Engineer: The target is an ArsR/SmtB family transcription factor from Solirubrobacterales.

Target sequence: MDEHGELLHIDQPAATRIRQAGLATADAERVAGVLKGLADPTRLNLALALRDGQELCVCDLSWIARRSQNLVSHHMKVLRTEGLVTARKDGKMTMFKLTPTGHALVTIAGHLADRSHS

Starting minibinder: NDDDDPNSPRARYLRRRRRRRGGDGRREYIRDLREVRAELRRARDRARRSGASPFDVALLSFLHDVMSAMLAAA

The two are predicted to dock like this:
């Protein structure tokens, strides 16, 4: 391996092209937030549960993930803040659903996990 | 939500999880990709109509194209 890290740059999009495309600091923060939304194993599993259940409350998610409702609520706030889920009231319950962005990212992540077992 | 209710959120979750693990896993994957792509297309169109930021529109468009590429490879 080259001490300059050239092998790492061969497999990445050209950093110069990305810089020249004008990815501003605000855009970078937005992209990073979206990616960080799923950068936790528990939170990713909760999002995968939403893909399969379509719309679930904290109690359903807690039952599925075997985690406390407080922890699940925390993770739902993170996903909601990053635009990966929406919430709606259904009587006394709050129901969570993936946004189109969240659904896409979860589907990509699920596919990645499936390839790791081939 | 009653354990006997076939339309409960938990019942839907369990049925969909079983389809993914059963012999229909590839079909379920392709169905997911098509569904997500359609959702992204509609969200992108709404974002354009509502005057959303160019970044928001670009993100939805990019994810739509990723779904199309994954479908082509499936």
């Amino acid at each position: 391996m080259d001490e300059h890290g050239e092998l790492l740059h061969i497999d990445q999009p050209a950093a110069t092209r990305i810089r020249q495309a004008g990815l501003a600091t605000a855009d970078a923060e937005r992209v990073a937030g979206v990616l960080k939304g799923l950068a936790d194993p528990t939170r990713l599993n909760l999002a995968l549960a939403l893909r399969d259940g379509q719309e679930l409350c904290v109690c359903d998610l807690s039952w599925i993930a075997r985690r406390s409702q407080n922890l699940v609520s925390h993770h739902m706030k993170v996903l909601r803040t990053e635009g990966l889920v929406t919430a709606r009231k259904d009587g006394k319950m709050t129901m969570f659903k993936l946004t189109p962005t969240g659904h896409a990212l979860v589907t990509i992540a699920g596919h990645l996990a499936d390839r790791s077992h081939s | 939500n009653d354990d006997d209710d076939p339309n409960s959120p938990r019942a839907r979750y369990l049925r969909r999880r079983r389809r993914r693990r059963g012999g229909d896993g590839r079909r379920e994957y392709i169905r997911d990709l098509r569904e997500v792509r359609a959702e992204l297309r509609r969200a992108r169109d709404r974002a354009r109509r509502s005057g959303a930021s160019p970044f928001d529109v670009a993100l939805l468009s990019f994810l739509h194209d990723v779904m199309s590429a994954m479908l082509a490879a499936a």

Analyst: All structures and binding outcomes here come from predicted complexes and their scoring, not from measurement.

Engineer: What does V36I do in the binder's second helix?

Analyst: It is inferior to the starting design by the score. Isoleucine keeps valine's packing on target H103 and A104 and also reaches T107, while binder R20 stops packing on target D52. The extra reach brings no net gain, so the start remains the reference.

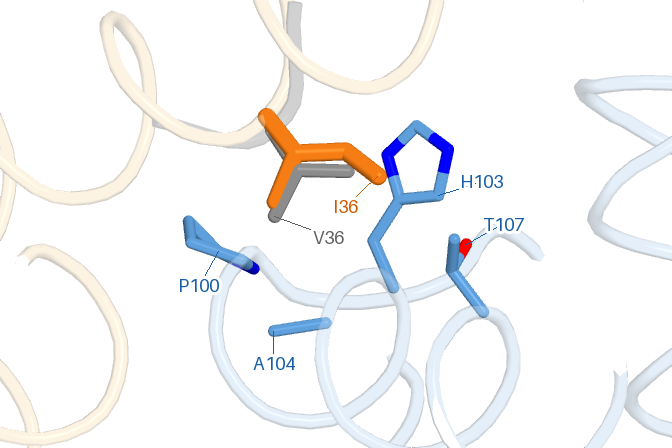
V36I beside target P100, H103, A104 and T107, with the old side chain gray, the new one orange and the target's residues blue. Here and below, any dashes link polar atoms that lie close in one sampled model; the text counts only contacts that most of the models share.

Engineer: And H64R, in helix 3?

Analyst: The score is essentially unchanged. Neither histidine nor arginine makes steady contact with the target, and the edit is not kept.

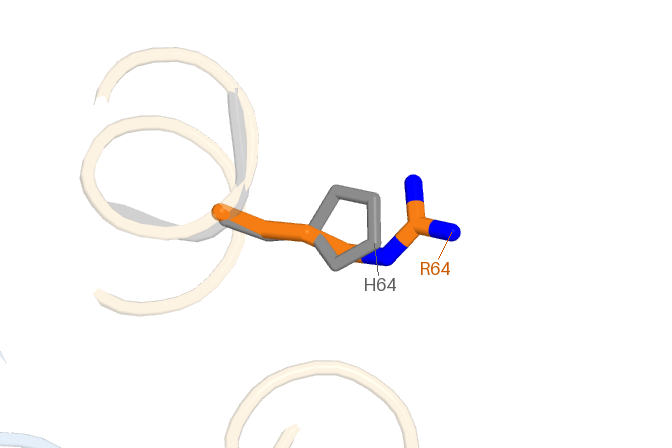
H64R, with no target residue near enough to draw.

Engineer: How does R20Q/L59F/L60E fare?

Analyst: It is expected to reduce affinity. In helix 1, Q20 trades a salt bridge with target D52 for a hydrogen bond and gives up packing on target R51, though it also removes a like-charge pairing there. Binder R16 gains a salt bridge to D52. In helix 3, F59 packs on target V34 and T101, which leucine only grazed, and E60 stays at the edge of T101. No single edit can be blamed.

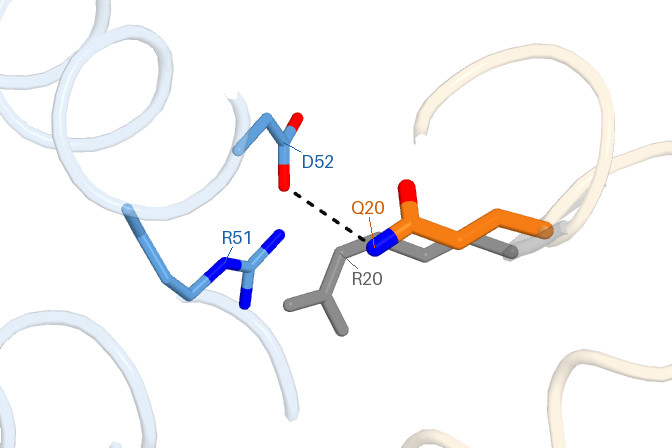
R20Q with target R51 and D52.

Engineer: What about D32E, in helix 2?

Analyst: This mutant is superior by the score and becomes the reference. Aspartate only brushed target R51, whereas glutamate packs on it and hydrogen bonds to target H103, probably thanks to its extra methylene. Binder R16, L40 and S53 also gain contacts with the target's D52 backbone, A104 and R30, respectively, while binder R20 loses its packing on D52.

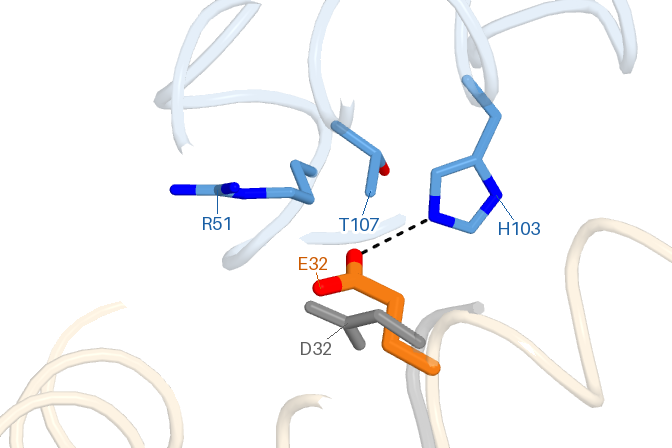
D32E with target R51, H103 and T107.

Engineer: What happens with R10Y, in helix 1?

Analyst: Affinity is expected to fall. Arginine forms a salt bridge with target D60 and packs on W63. Tyrosine packs on target W63 and I64 and hydrogen bonds to W63, but cannot supply the charge. Binder R12 and S53 lose contacts too. The added packing apparently does not repay these losses.

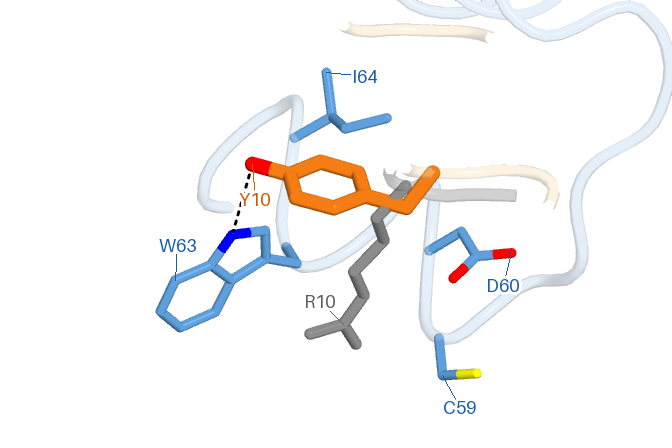
R10Y with target C59, D60, W63 and I64.

Engineer: And R10S at the same position?

Analyst: It is far inferior by the score. Serine still touches target W63, but the salt bridge is gone, and binder R12 and R16 stop packing on target Q54. Both replacements suggest that charge matters here, and serine's steeper fall suggests that size does too.

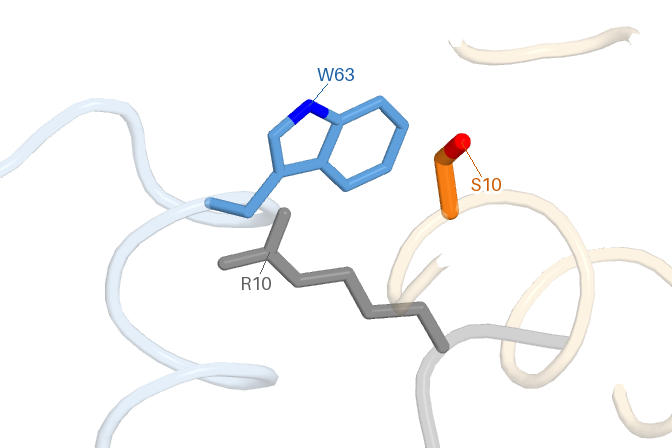
R10S with target W63, the old binder laid onto the new pose.

Engineer: What comes of R12V/F55M/M70S?

Analyst: A large reduction in affinity is expected, and the prediction finds no reliable binding arrangement. In the reference, R12 hydrogen bonds to the target's G53 to E55 loop, F55 packs on target R30 and V31, and M70 on target I108 and H111. All these anchors change at once, so their shares cannot be separated.

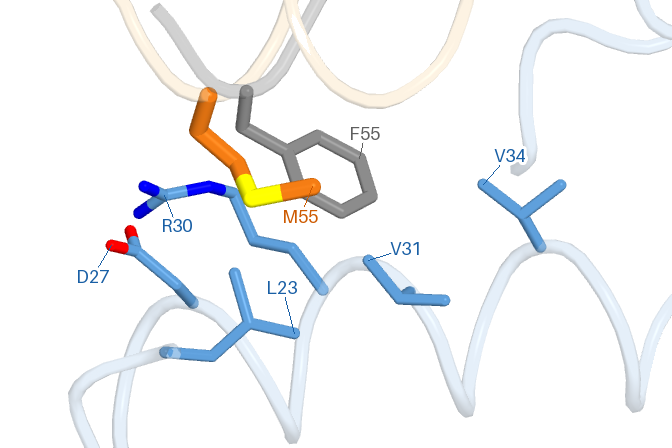
F55M with target L23, D27, R30, V31 and V34.

Engineer: And P9A/L14R/M70V?

Analyst: This is also far inferior by the score, with no trustworthy placement of the binder. P9 only skimmed target E55, L56 and D60, and L14 skimmed target W63. Shortening M70 could cost its packing on target I108 and H111, but replacing a proline and adding a charge could also disturb helix 1.

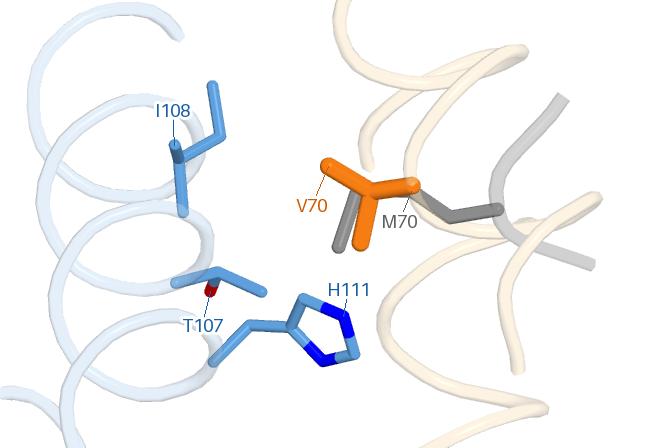
M70V with target T107, I108 and H111.

Engineer: How does L60H in helix 3 compare?

Analyst: It is expected to enhance affinity and joins D32E in the reference. Both side chains make only glancing contact with target T101, and binder S53 loses its hydrogen bond to target R30. The contacts do not explain the gain.

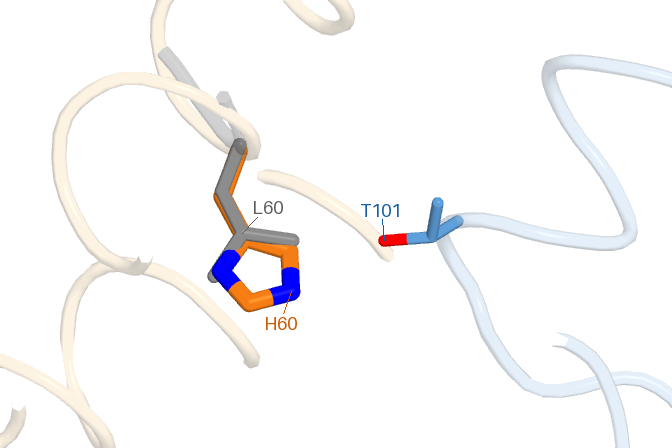
L60H with target T101.

Engineer: What does L14E do in helix 1?

Analyst: The mutant is inferior by the score. Leucine's faint contact with target W63 disappears, as does binder R16's hydrogen bond to the target's D52 backbone. A carboxylate may be a poor neighbor for that aromatic ring.

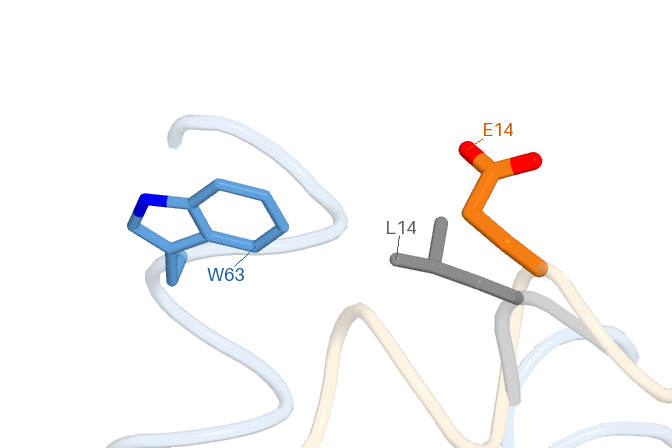
L14E with target W63.

Engineer: And R12H, nearby?

Analyst: It is expected to reduce affinity. Histidine packs on target G53 and Q54 and still hydrogen bonds to Q54, but loses arginine's bonds to the G53 and E55 backbone. Binder R16 loses contacts with that region too. Arginine's length and multiple donors seem better suited to this loop.

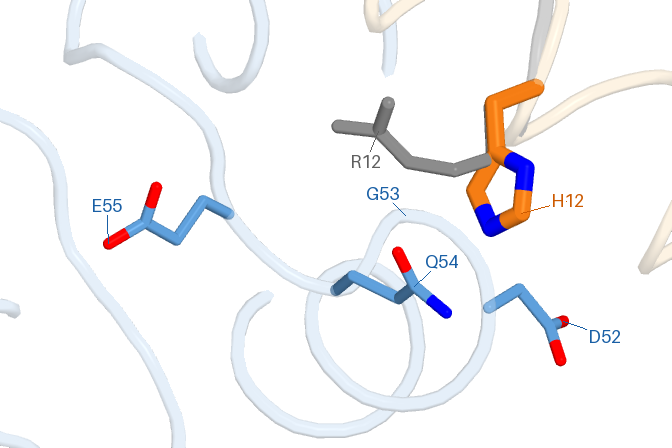
R12H with target D52, G53, Q54 and E55.

Engineer: What about R17V, further along that helix?

Analyst: It is about level by the score. Valine packs on target D52, which arginine hardly reached, but this brings no clear benefit. R17 stays.

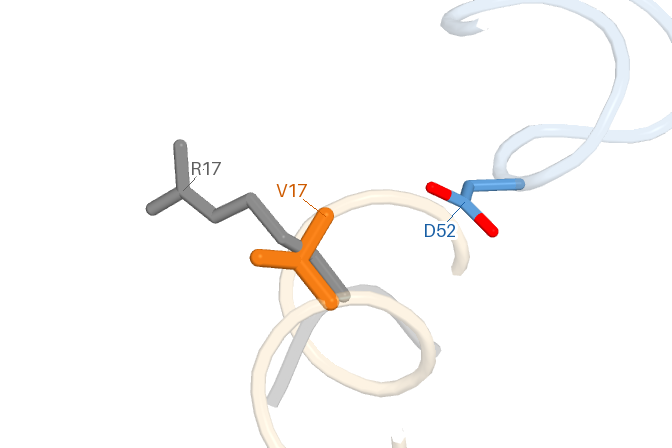
R17V with target D52.

Engineer: How does L14E/Y29F/V36I turn out?

Analyst: Lower affinity is expected. E14 again leaves target W63. In helix 2, F29 loses tyrosine's hydrogen bond to target H111 but packs on H111 and T107, and I36 also reaches T107. Binder R12 loses its bonds to the target's loop backbone. L14E was unfavorable alone, so the helix 2 pair need not be responsible.

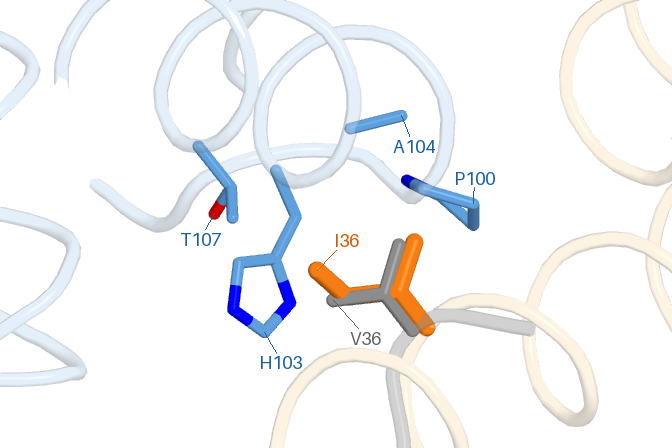
V36I with target P100, H103, A104 and T107.

Engineer: What is the effect of L63H, in helix 3?

Analyst: It is far inferior by the score. Leucine packs on target T101 and A104, while histidine retains only A104. Binder E32 also stops packing on target R51, and binder F55 on target V34. A polar ring probably fits this largely nonpolar patch badly and shifts the surrounding interface.

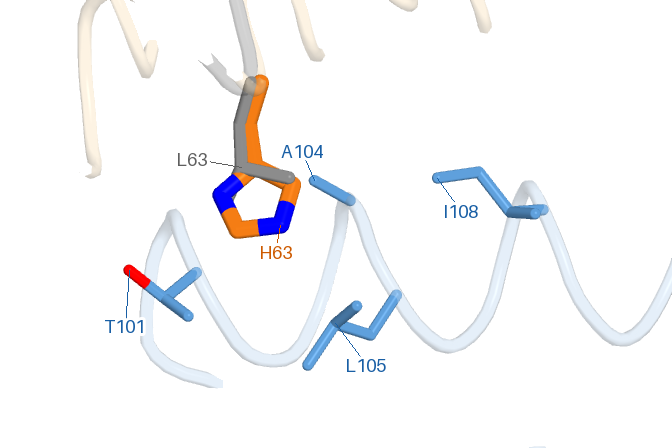
L63H with target T101, A104, L105 and I108.

Engineer: And Y13F, in helix 1?

Analyst: Removing the hydroxyl is expected to reduce affinity. Phenylalanine packs on the same target residues, A49, D52 and I64, but binder R12 loses packing on target Q54 and binder R16 its bond to the D52 backbone. The hydroxyl may help seat the helix, though it shows no hydrogen bond of its own to the target.

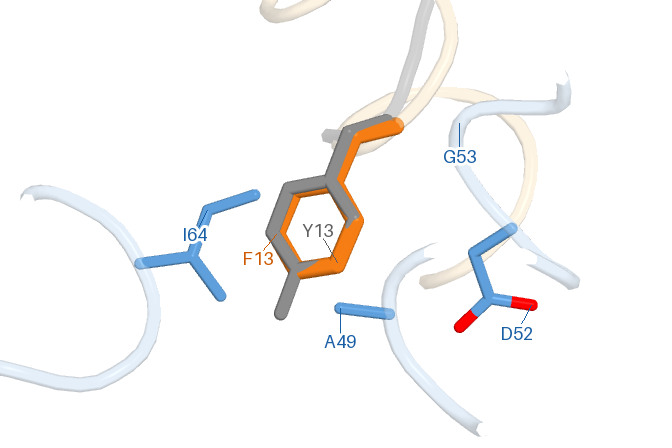
Y13F with target A49, D52, G53 and I64.

Engineer: What does R17A/E39L/L63V give?

Analyst: A sharp drop in expected affinity, with no dependable model of the complex. R17 was marginal, but E39 in helix 2 packed on target P100 and hydrogen bonded to H103, a bond leucine's side chain cannot make. Valine at 63 may be too short to cover target T101 and A104. Either could contribute.

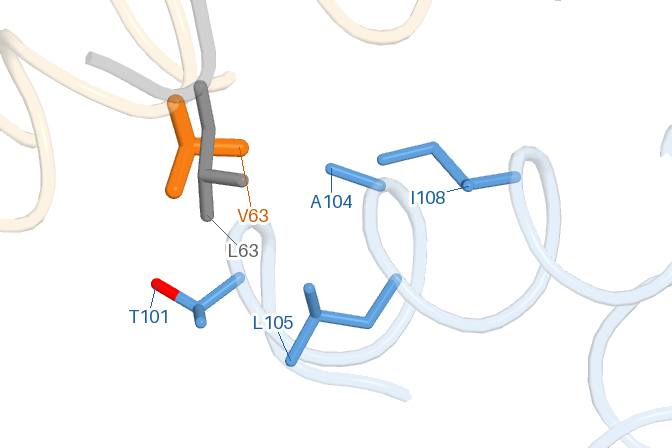
L63V with target T101, A104, L105 and I108.

Engineer: How about E28F/Y29F/V36I, all in helix 2?

Analyst: It is superior by the score, and all three edits enter the reference. Position 28 has no steady target contact before or after. F29 packs on target H111 without the old hydrogen bond, I36 adds target T107, and binder L59 now packs on target T101. V36I was unfavorable alone on the starting design, and the other two are never tested alone, so the credit belongs to the combination.

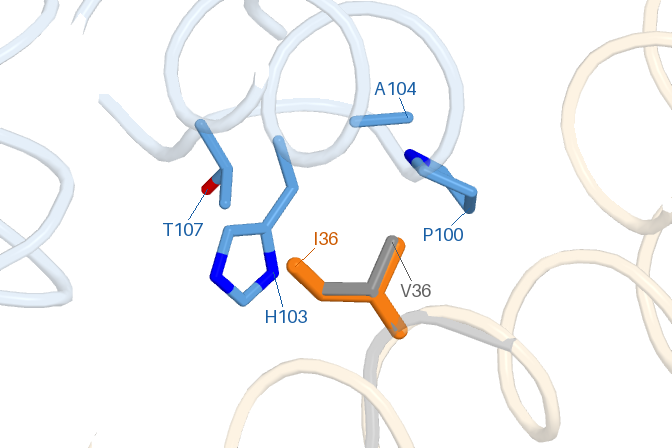
V36I with target P100, H103, A104 and T107.

Engineer: What does F55Y do in helix 3?

Analyst: It is expected to reduce affinity greatly, and the binder's position becomes uncertain. Phenylalanine lies against target R30, V31 and V34. A hydroxyl might crowd that patch or be buried without a partner, though there is no reliable structure to show it.

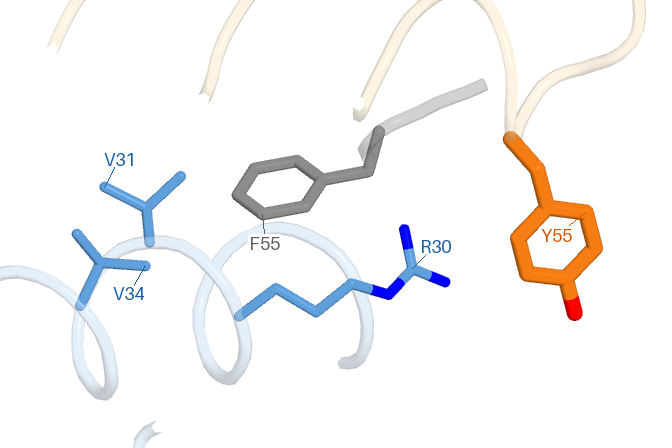
F55Y with target R30, V31 and V34, the mutant laid onto the earlier design's pose.

Engineer: And Y13R/R17E/E32M?

Analyst: It is far inferior by the score and yields no convincing complex. The edits remove Y13's ring from target A49, D52, G53 and I64, put an acid near target D52, and take away the carboxylate that bonds E32 to target H103. Each is a plausible cost, but none is isolated.

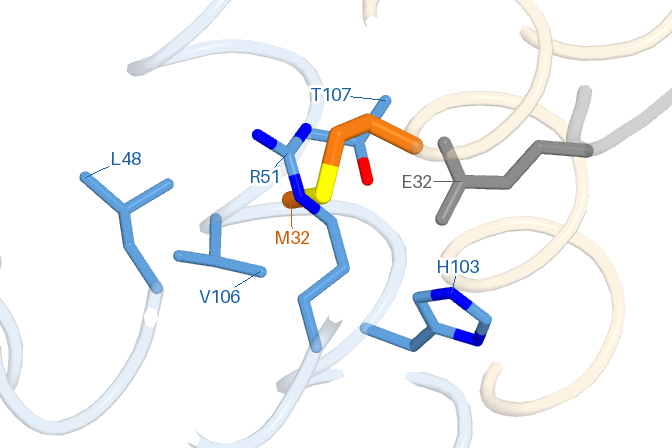
E32M with target L48, R51, H103, V106 and T107, the mutant laid onto the earlier design's pose.

Engineer: Which design comes out best overall?

Analyst: The one carrying E28F/Y29F/D32E/V36I/L60H. It is far superior to the start by the score, and its interface is predicted with confidence.

Final sequence: NDDDDPNSPRARYLRRRRRRRGGDGRRFFIRELREIRAELRRARDRARRSGASPFDVALHSFLHDVMSAMLAAA

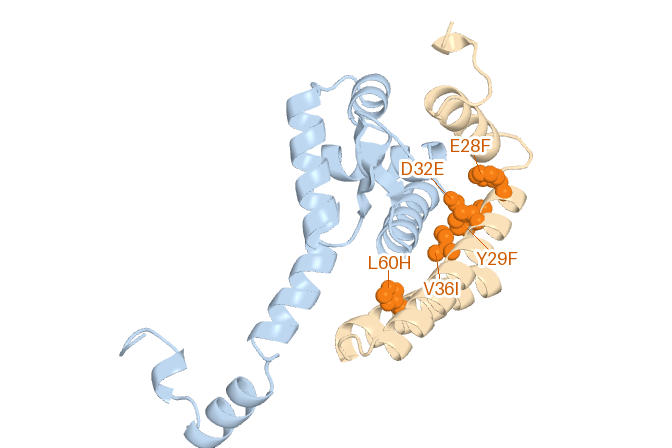
The final complex, with the target pale blue, the binder pale orange and the side chains that differ from the start as orange spheres.

Engineer: So what does this target want from a binder?

Analyst: On binder helix 1, the predictions favor arginine at 10 for target D60 and W63, arginine at 12 for the target's G53 to E55 loop, and tyrosine at 13 against target A49 and I64. Binder R16 and R20 add polar contacts to target D52.

On helix 2, they favor glutamate at 32, reaching target R51 and H103. Binder E39 also bonds to H103 and, with L40 and A43, covers target P100. Binder F29 and I36 pack on the same target helix, but are favored only as a set with F28.

On helix 3, they favor nonpolar packing: phenylalanine at 55 on target R30, V31 and V34, and leucine at 63 on target T101 and A104. Binder V66, M67 and M70 cover target I108. Histidine at 60 is favored for no evident reason.

The predictions argue against replacing the arginines at 10 and 12, removing the hydroxyl at 13, placing an acid at 14, or adding polar groups at 55 and 63. Extra packing alone is no assurance of higher predicted affinity.